Side-chain replacements in a nanobody directed at GerQ

The site on GerQ, a spore coat protein from Bacillota, posed a mixed chemical problem. Its aromatic and other nonpolar groups lay among glutamates and lysines, so a binder had to cover hydrophobic surface while accommodating charges of both signs. All structures and binding outcomes described here were predicted by computation, and none was measured in an assay.

Target sequence: MEQSYVENILRLNKGKYGKFYVSFPDSVEWKDKIFTGVVEQAGRDHLIISDPSTGKWYLILMIYLNYVEFEENINYSPDFTLKGL

Starting nanobody sequence: EVQLVESGGGVVQPGGSLRLSCAASGSTISNSLLAWYRQAPGKQRELVALITPDGFIKSADSVKGRFTISRVNAKDTVYLQMNSLRPEDTALYYCYMLLFSEDPNSRYWGQGTLVTVSS

Computed backbone of the complex, before any changes:
Amino acid sequence: MEQSYVENILRLNKGKYGKFYVSFPDSVEWKDKIFTGVVEQAGRDHLIISDPSTGKWYLILMIYLNYVEFEENINYSPDFTLKGL
Amino acid sequence: EVQLVESGGGVVQPGGSLRLSCAASGSTISNSLLAWYRQAPGKQRELVALITPDGFIKSADSVKGRFTISRVNAKDTVYLQMNSLRPEDTALYYCYMLLFSEDPNSRYWGQGTLVTVSS
Repeated sequence: MEQSYVENILRLNKGKYGKFYVSFPDSVEWKDKIFTGVVEQAGRDHLIISDPSTGKWYLILMIYLNYVEFEENINYSPDFTLKGL
Repeated sequence: EVQLVESGGGVVQPGGSLRLSCAASGSTISNSLLAWYRQAPGKQRELVALITPDGFIKSADSVKGRFTISRVNAKDTVYLQMNSLRPEDTALYYCYMLLFSEDPNSRYWGQGTLVTVSS
């Protein structure tokens, strides 16, 4: 259920530019990393971003994603129906 | 098919201005990230500026305050206004479109327009 909500929020923000904060608690050498890019696709267990400045793509596993900093407002409610108006 | 056609390049003196245009055909641009890249001889292609579907703009530090990317969705056109041009801005400038309407997303490149800044 929680991954479904994160997946849905990321899907609503496809095409937005952001910083993706990733942690690998079991690694000694590579513990924290920030990835920059545009949201290309979100799935149940993964996120695909592309970085326009480097041409690189990242497949990020949701289990390692701490949080995302977007440069734009976050969309989180796609259906905004005002009943009774 | 989707095509991107750049125009507006040319030869200009240092301190001058140019406006690049990129017209898209075969698709609207409203659901797209649009960008300008440039490549000087012997160098790697670098991002100059991008504009997201919702209007967020990111520019390379080397062009901030001098270059402005904009889009007019009704004309399916993206622009690059280039002011205070320097010799190091000499490059082939490419229009780029990342279209988010399908899965997987589609990417398109223009053929490029040459900008030469020399005295």

Residues were numbered sequentially along each chain, not by an antibody scheme. In the starting model, the nanobody's framework met target P52 and S53, while CDR1 touched target V38. CDR2 lay along target Y17, P52, E71 and E72, and CDR3 reached target K14, G15, V38, E40, Q41 and W57. Every replacement was made in the nanobody, and each candidate was built on the running best, initially the starting design.

1. D54->P/F100->L altered two loops. D54 in CDR2 sat near the like charge of target E72, and F100 in CDR3 rested against target K14, G15 and V38. The predicted outcome for engagement of the target was a large loss. No reliable binding arrangement emerged. Proline may have constrained CDR2, or leucine may have covered too little of the ring's footprint, but the two effects could not be separated.

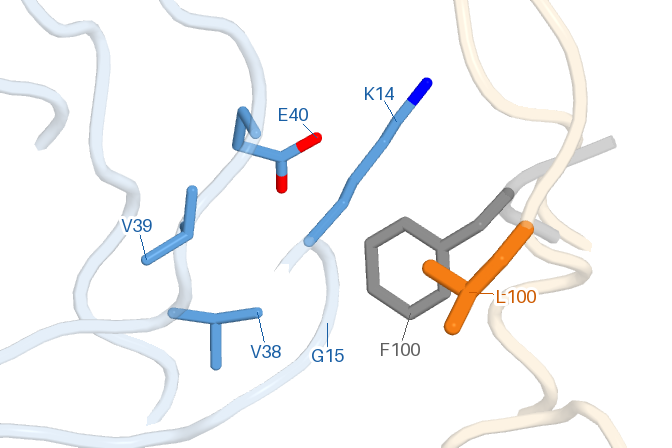
F100->L is shown near target K14, G15, V38 and E40, with the old side chain gray, the new one orange and target residues blue. The close-ups each come from a single predicted structure, whose polar contacts are dashed; the text counts only contacts that most of the models share.

2. L50->G removed a CDR2 side chain that lay against target Y17 and P52. In the models, this variant seemed to bind far less strongly than the running best. It could not be placed on the target with confidence. Glycine probably left a gap beside the two target rings, where leucine had supplied nonpolar contact.

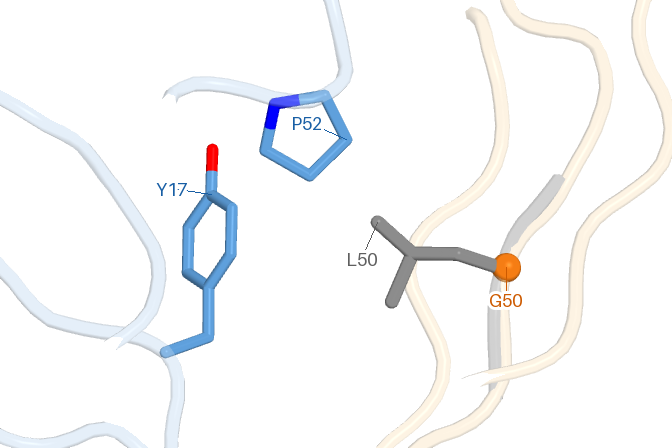
L50->G is shown near target Y17 and P52, with the variant laid onto the earlier pose.

3. T52->F replaced a CDR2 threonine that formed a hydrogen bond with target E72. The variant was expected to lose much of its affinity. Its position on the target was uncertain. Phenylalanine has no hydroxyl to offer a carboxylate, and its bulk may also have crowded a space suited to a small polar residue.

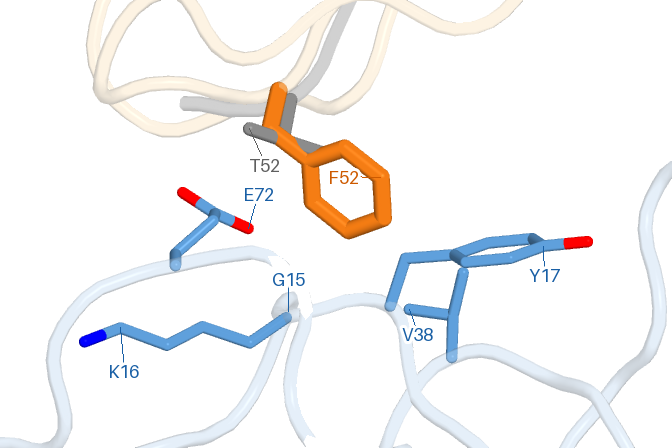
T52->F is shown near target Y17, V38 and E72, overlaid on the earlier pose.

4. L98->V/F100->L shortened two CDR3 side chains. L98 only grazed target E40, while F100 spanned target K14, G15 and V38. The predicted interface was far worse than that of the running best. The nanobody shifted on the target, V98 made no lasting contact, and L100 kept K14 and G15 but lost V38. Leucine may have been too small to bridge that patch, although the valine could also have contributed.

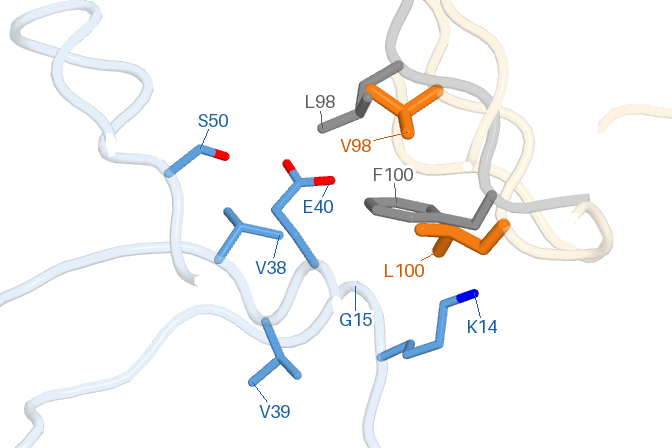
L98->V/F100->L is shown near target K14, G15, V38 and E40.

5. L33->I exchanged the CDR1 leucine resting on target V38 for its isomer. Modelling suggested much poorer binding. No dependable complex was obtained. Isoleucine is similarly hydrophobic but branches closer to the backbone, so the shape of the side chain appeared to matter here.

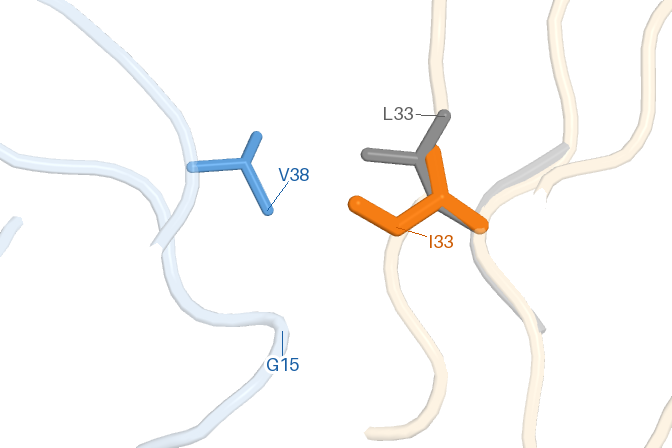
L33->I is shown near target G15 and V38, superimposed on the earlier pose.

6. F100->D/R107->F changed the CDR3 ring that covered target K14, G15 and V38, along with the arginine lying against target W57. The computed effect on engagement was a large loss. The models did not settle on a binding mode. Aspartate would have brought charge to a largely nonpolar contact, and the loss of arginine removed a positive charge from a site containing target E40. Either could have been responsible.

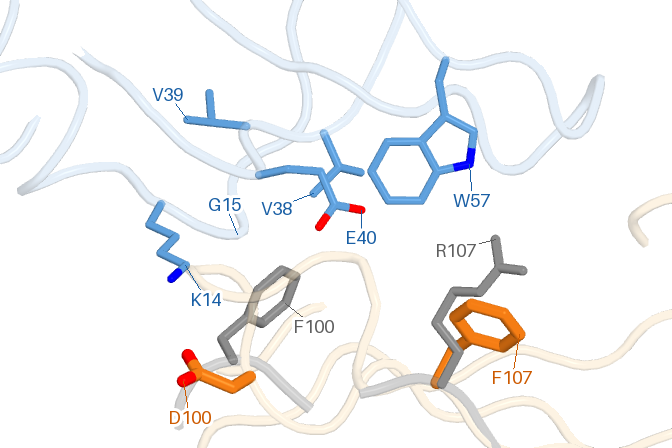
F100->D/R107->F is shown near target K14, V38, E40 and W57, laid onto the earlier pose.

7. D54->E/F100->L lengthened the acidic side chain near target E72 and again removed the ring from target K14, G15 and V38. This variant appeared, by prediction, to bind far more weakly than the running best. Its placement was unreliable. Glutamate retained the potentially repulsive charge, but suspicion also fell on F100->L, now shared by three poor candidates though never tested alone.

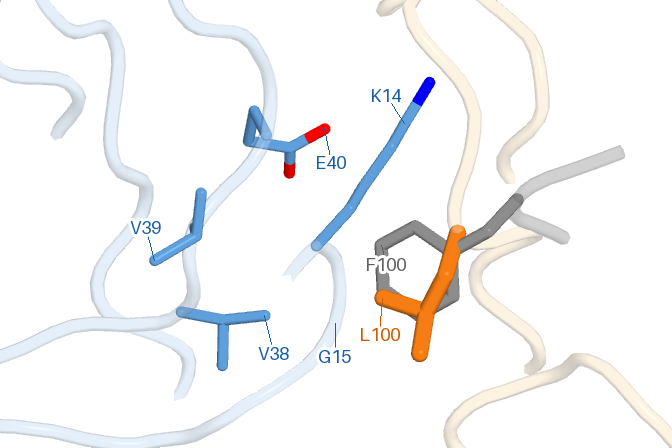
F100->L is shown near target K14, G15, V38 and E40, overlaid on the earlier pose.

8. L33->T put a smaller, polar residue at the CDR1 contact with target V38. The variant was predicted to lose affinity sharply. No trustworthy arrangement was found. Threonine, like isoleucine, branches at its first side-chain carbon, and both results were consistent with a need for leucine's shape in reaching the target valine.

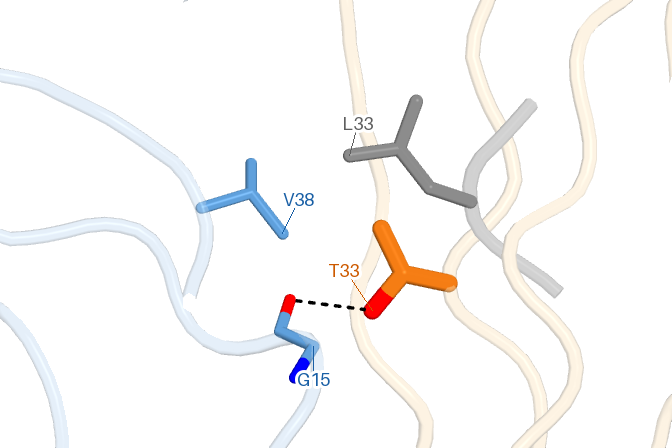
L33->T is shown near target G15 and V38.

9. L98->N introduced an amide at the CDR3 position that lightly brushed target E40. The modelled interface was much worse than that of the running best. The nanobody took no well-defined position on the target. So slight an original contact did not explain this, and leucine may instead have supported the loop's conformation.

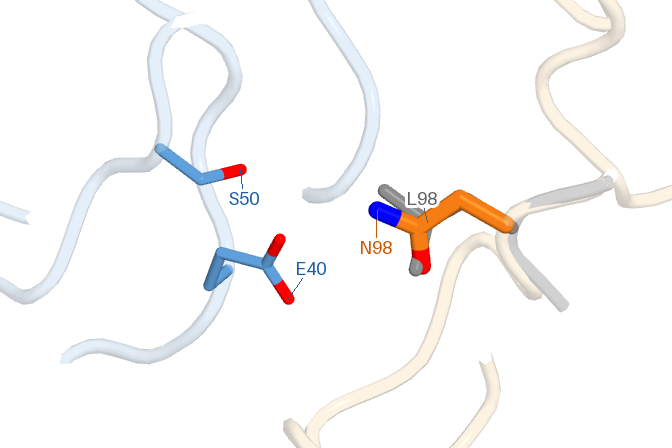
L98->N is shown near target E40 and S50, superimposed on the earlier pose.

10. L98->M placed a longer, flexible side chain at the same marginal contact with target E40. The calculations suggested poorer binding. M98 lay more fully against E40, and nanobody D54 gained a salt bridge with target K16. These added contacts did not account for the decline, and showed that more contact need not improve a prediction.

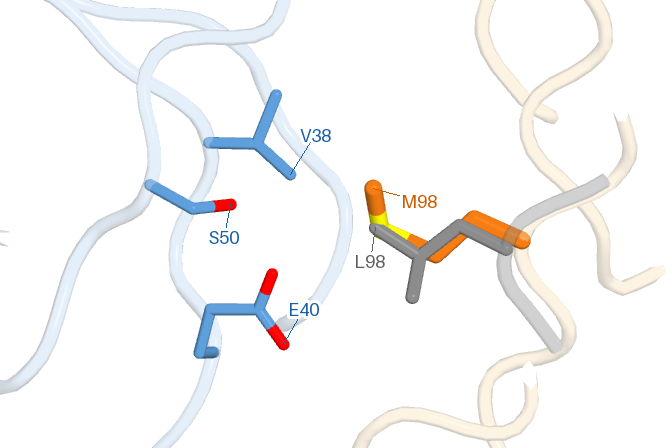
L98->M is shown near target V38, E40 and S50.

11. T28->S/L98->I combined a change in CDR1, where T28 had no persistent target contact, with another at the leucine skimming target E40. The predicted outcome for engagement was an improvement, and this candidate became the running best. S28 made no regular contact either, and I98 still only grazed E40, so the contacts offered no explanation. Isoleucine might have supported CDR3 better, but neither replacement could be credited alone.

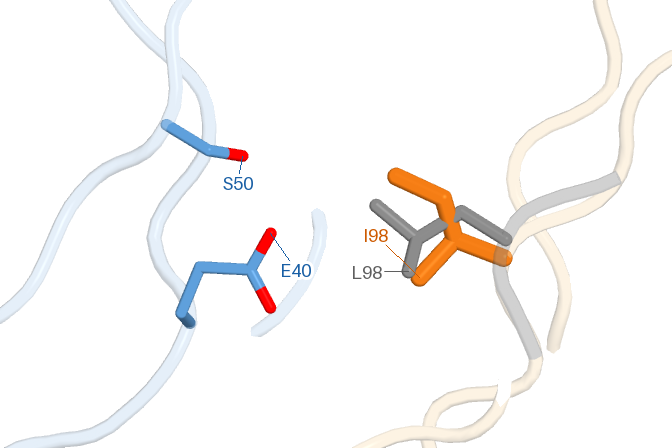
L98->I is shown near target E40 and S50.

12. D103->S replaced a CDR3 aspartate that was hydrogen-bonded to target Q41. The variant seemed to bind about as strongly as the running best in the models, and was not carried forward. S103 lost that bond and only brushed target K14. The aspartate's interaction was apparently dispensable, perhaps because water could satisfy the same polar groups.

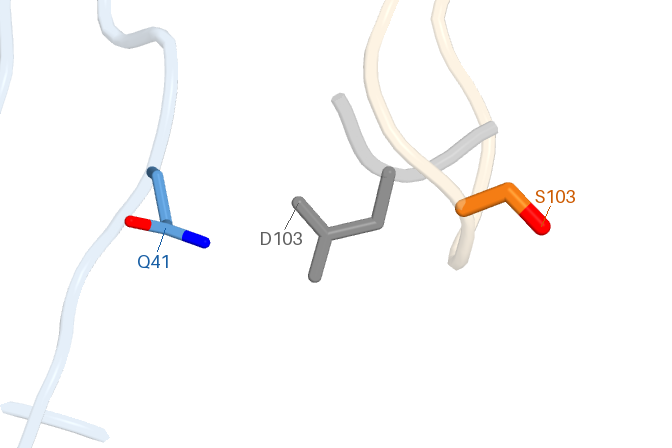
D103->S is shown near target Q41.

13. D54->G removed the CDR2 carboxylate close to target E72, this time as the sole replacement. The variant was expected to gain affinity and became the running best. G54 made only faint contact with E72. Relief of charge repulsion was a likely reason, and glycine's backbone freedom may also have helped. Proline had removed the charge too, but was rigid and had been accompanied by F100->L.

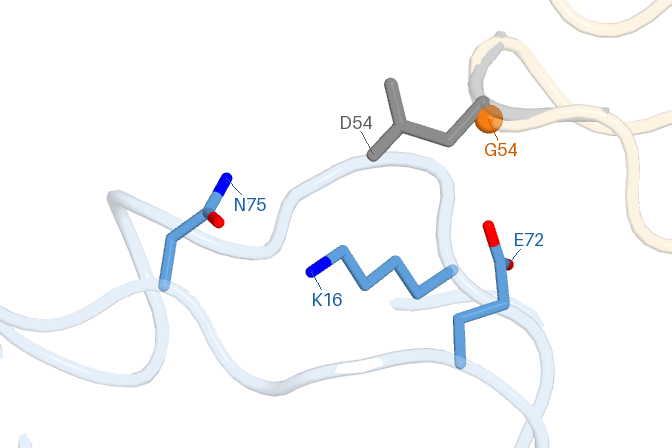
D54->G is shown near target K16, E72 and N75.

14. I98->Y/F100->Y placed tyrosines at two CDR3 positions, one just touching target E40 and the other covering target K14, G15 and V38. The computed interface was far worse than that of the running best. No convincing complex formed in the models. A ring at 98 may have been too bulky, or the added hydroxyl at 100 may have been poorly accommodated.

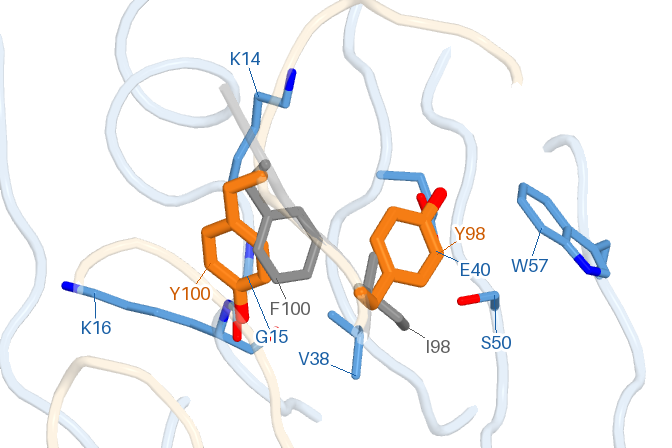
I98->Y/F100->Y is shown near target K14, G15, V38 and E40, laid onto the earlier pose.

15. L50->F/P104->V enlarged the CDR2 leucine, which in the running best contacted only target P52, and replaced a CDR3 proline with no sustained target contact. Modelling suggested better binding, and the candidate became the running best. F50 reached both target Y17 and P52. V104 still made no regular contact, but nanobody E102 and D103 gained backbone hydrogen bonds to target R11 and Q41, respectively. The ring plausibly filled the space that glycine had left empty, while removing proline may have let CDR3 adjust. Their contributions were not separated.

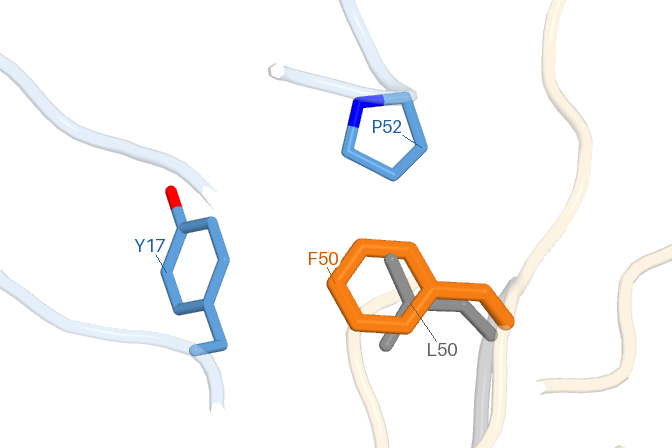
L50->F is shown near target Y17 and P52.

16. F56->V/S101->G reduced a CDR2 ring lying against target Y17, E71 and E72, and a CDR3 serine that made a backbone hydrogen bond to target K14. The variant was predicted to keep about the affinity of the running best and was not adopted. V56 retained E71 and E72 but lost Y17, while G101 preserved the backbone bond. Salt bridges appeared from nanobody K58 to target E71 and from nanobody D103 to target R11, as did a backbone hydrogen bond from nanobody E102 to target K14. These gains may have offset the lost ring contact.

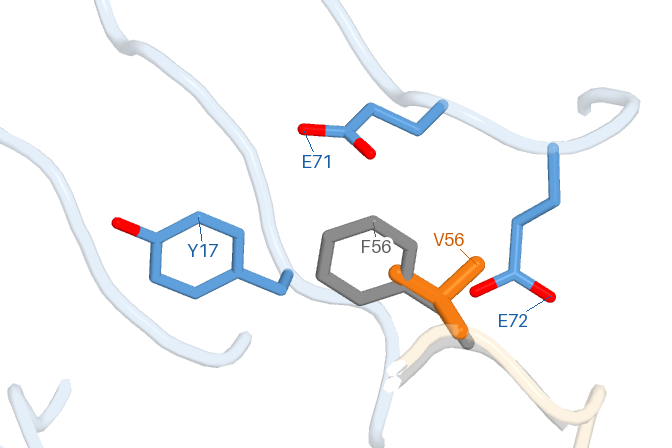
F56->V is shown near target Y17, E71 and E72.

The best design overall was candidate 15, carrying T28->S/L50->F/D54->G/L98->I/P104->V. It had a confidently modelled interface and was predicted to bind far better than the starting nanobody.

Final nanobody sequence: EVQLVESGGGVVQPGGSLRLSCAASGSSISNSLLAWYRQAPGKQRELVAFITPGGFIKSADSVKGRFTISRVNAKDTVYLQMNSLRPEDTALYYCYMILFSEDVNSRYWGQGTLVTVSS

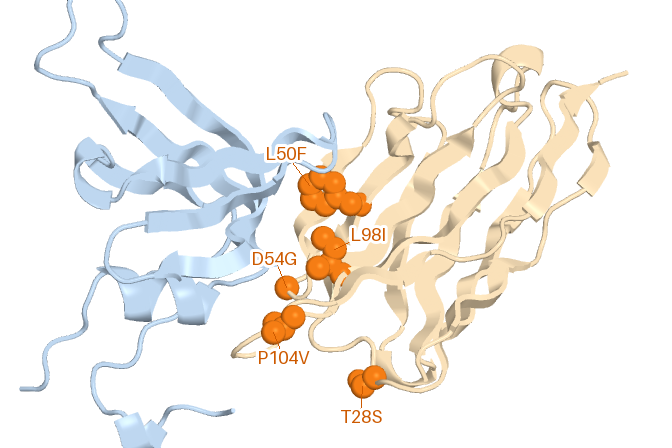
The whole final complex is shown with the target pale blue, the nanobody pale orange and side chains that differ from the start as orange spheres.

Overall, the predictions favored closely fitted nonpolar side chains at three nanobody positions: leucine at 33 against target V38, a large hydrophobic residue such as phenylalanine at 50 against target Y17 and P52, and phenylalanine at 100 over target K14, G15 and V38. The evidence for F100 came only from paired replacements. Near target E72, they favored a small hydrogen-bond donor at 52 and glycine in place of aspartate at 54. Isoleucine or leucine suited position 98, despite little direct contact.

The final model also relied on nanobody Y37 and L47 around target P52, and on F56 and K58 beside target Y17. In CDR3, N105 formed hydrogen bonds with target K14 and E40, while R107 paired with target E40, bonded to S50 and lay against W57. Nanobody positions 56, 101 and 103 appeared more tolerant of change. The predictions argued against early branching at 33, an empty space at 50, a bulky ring at 52, an acid at 54, and asparagine or methionine at 98.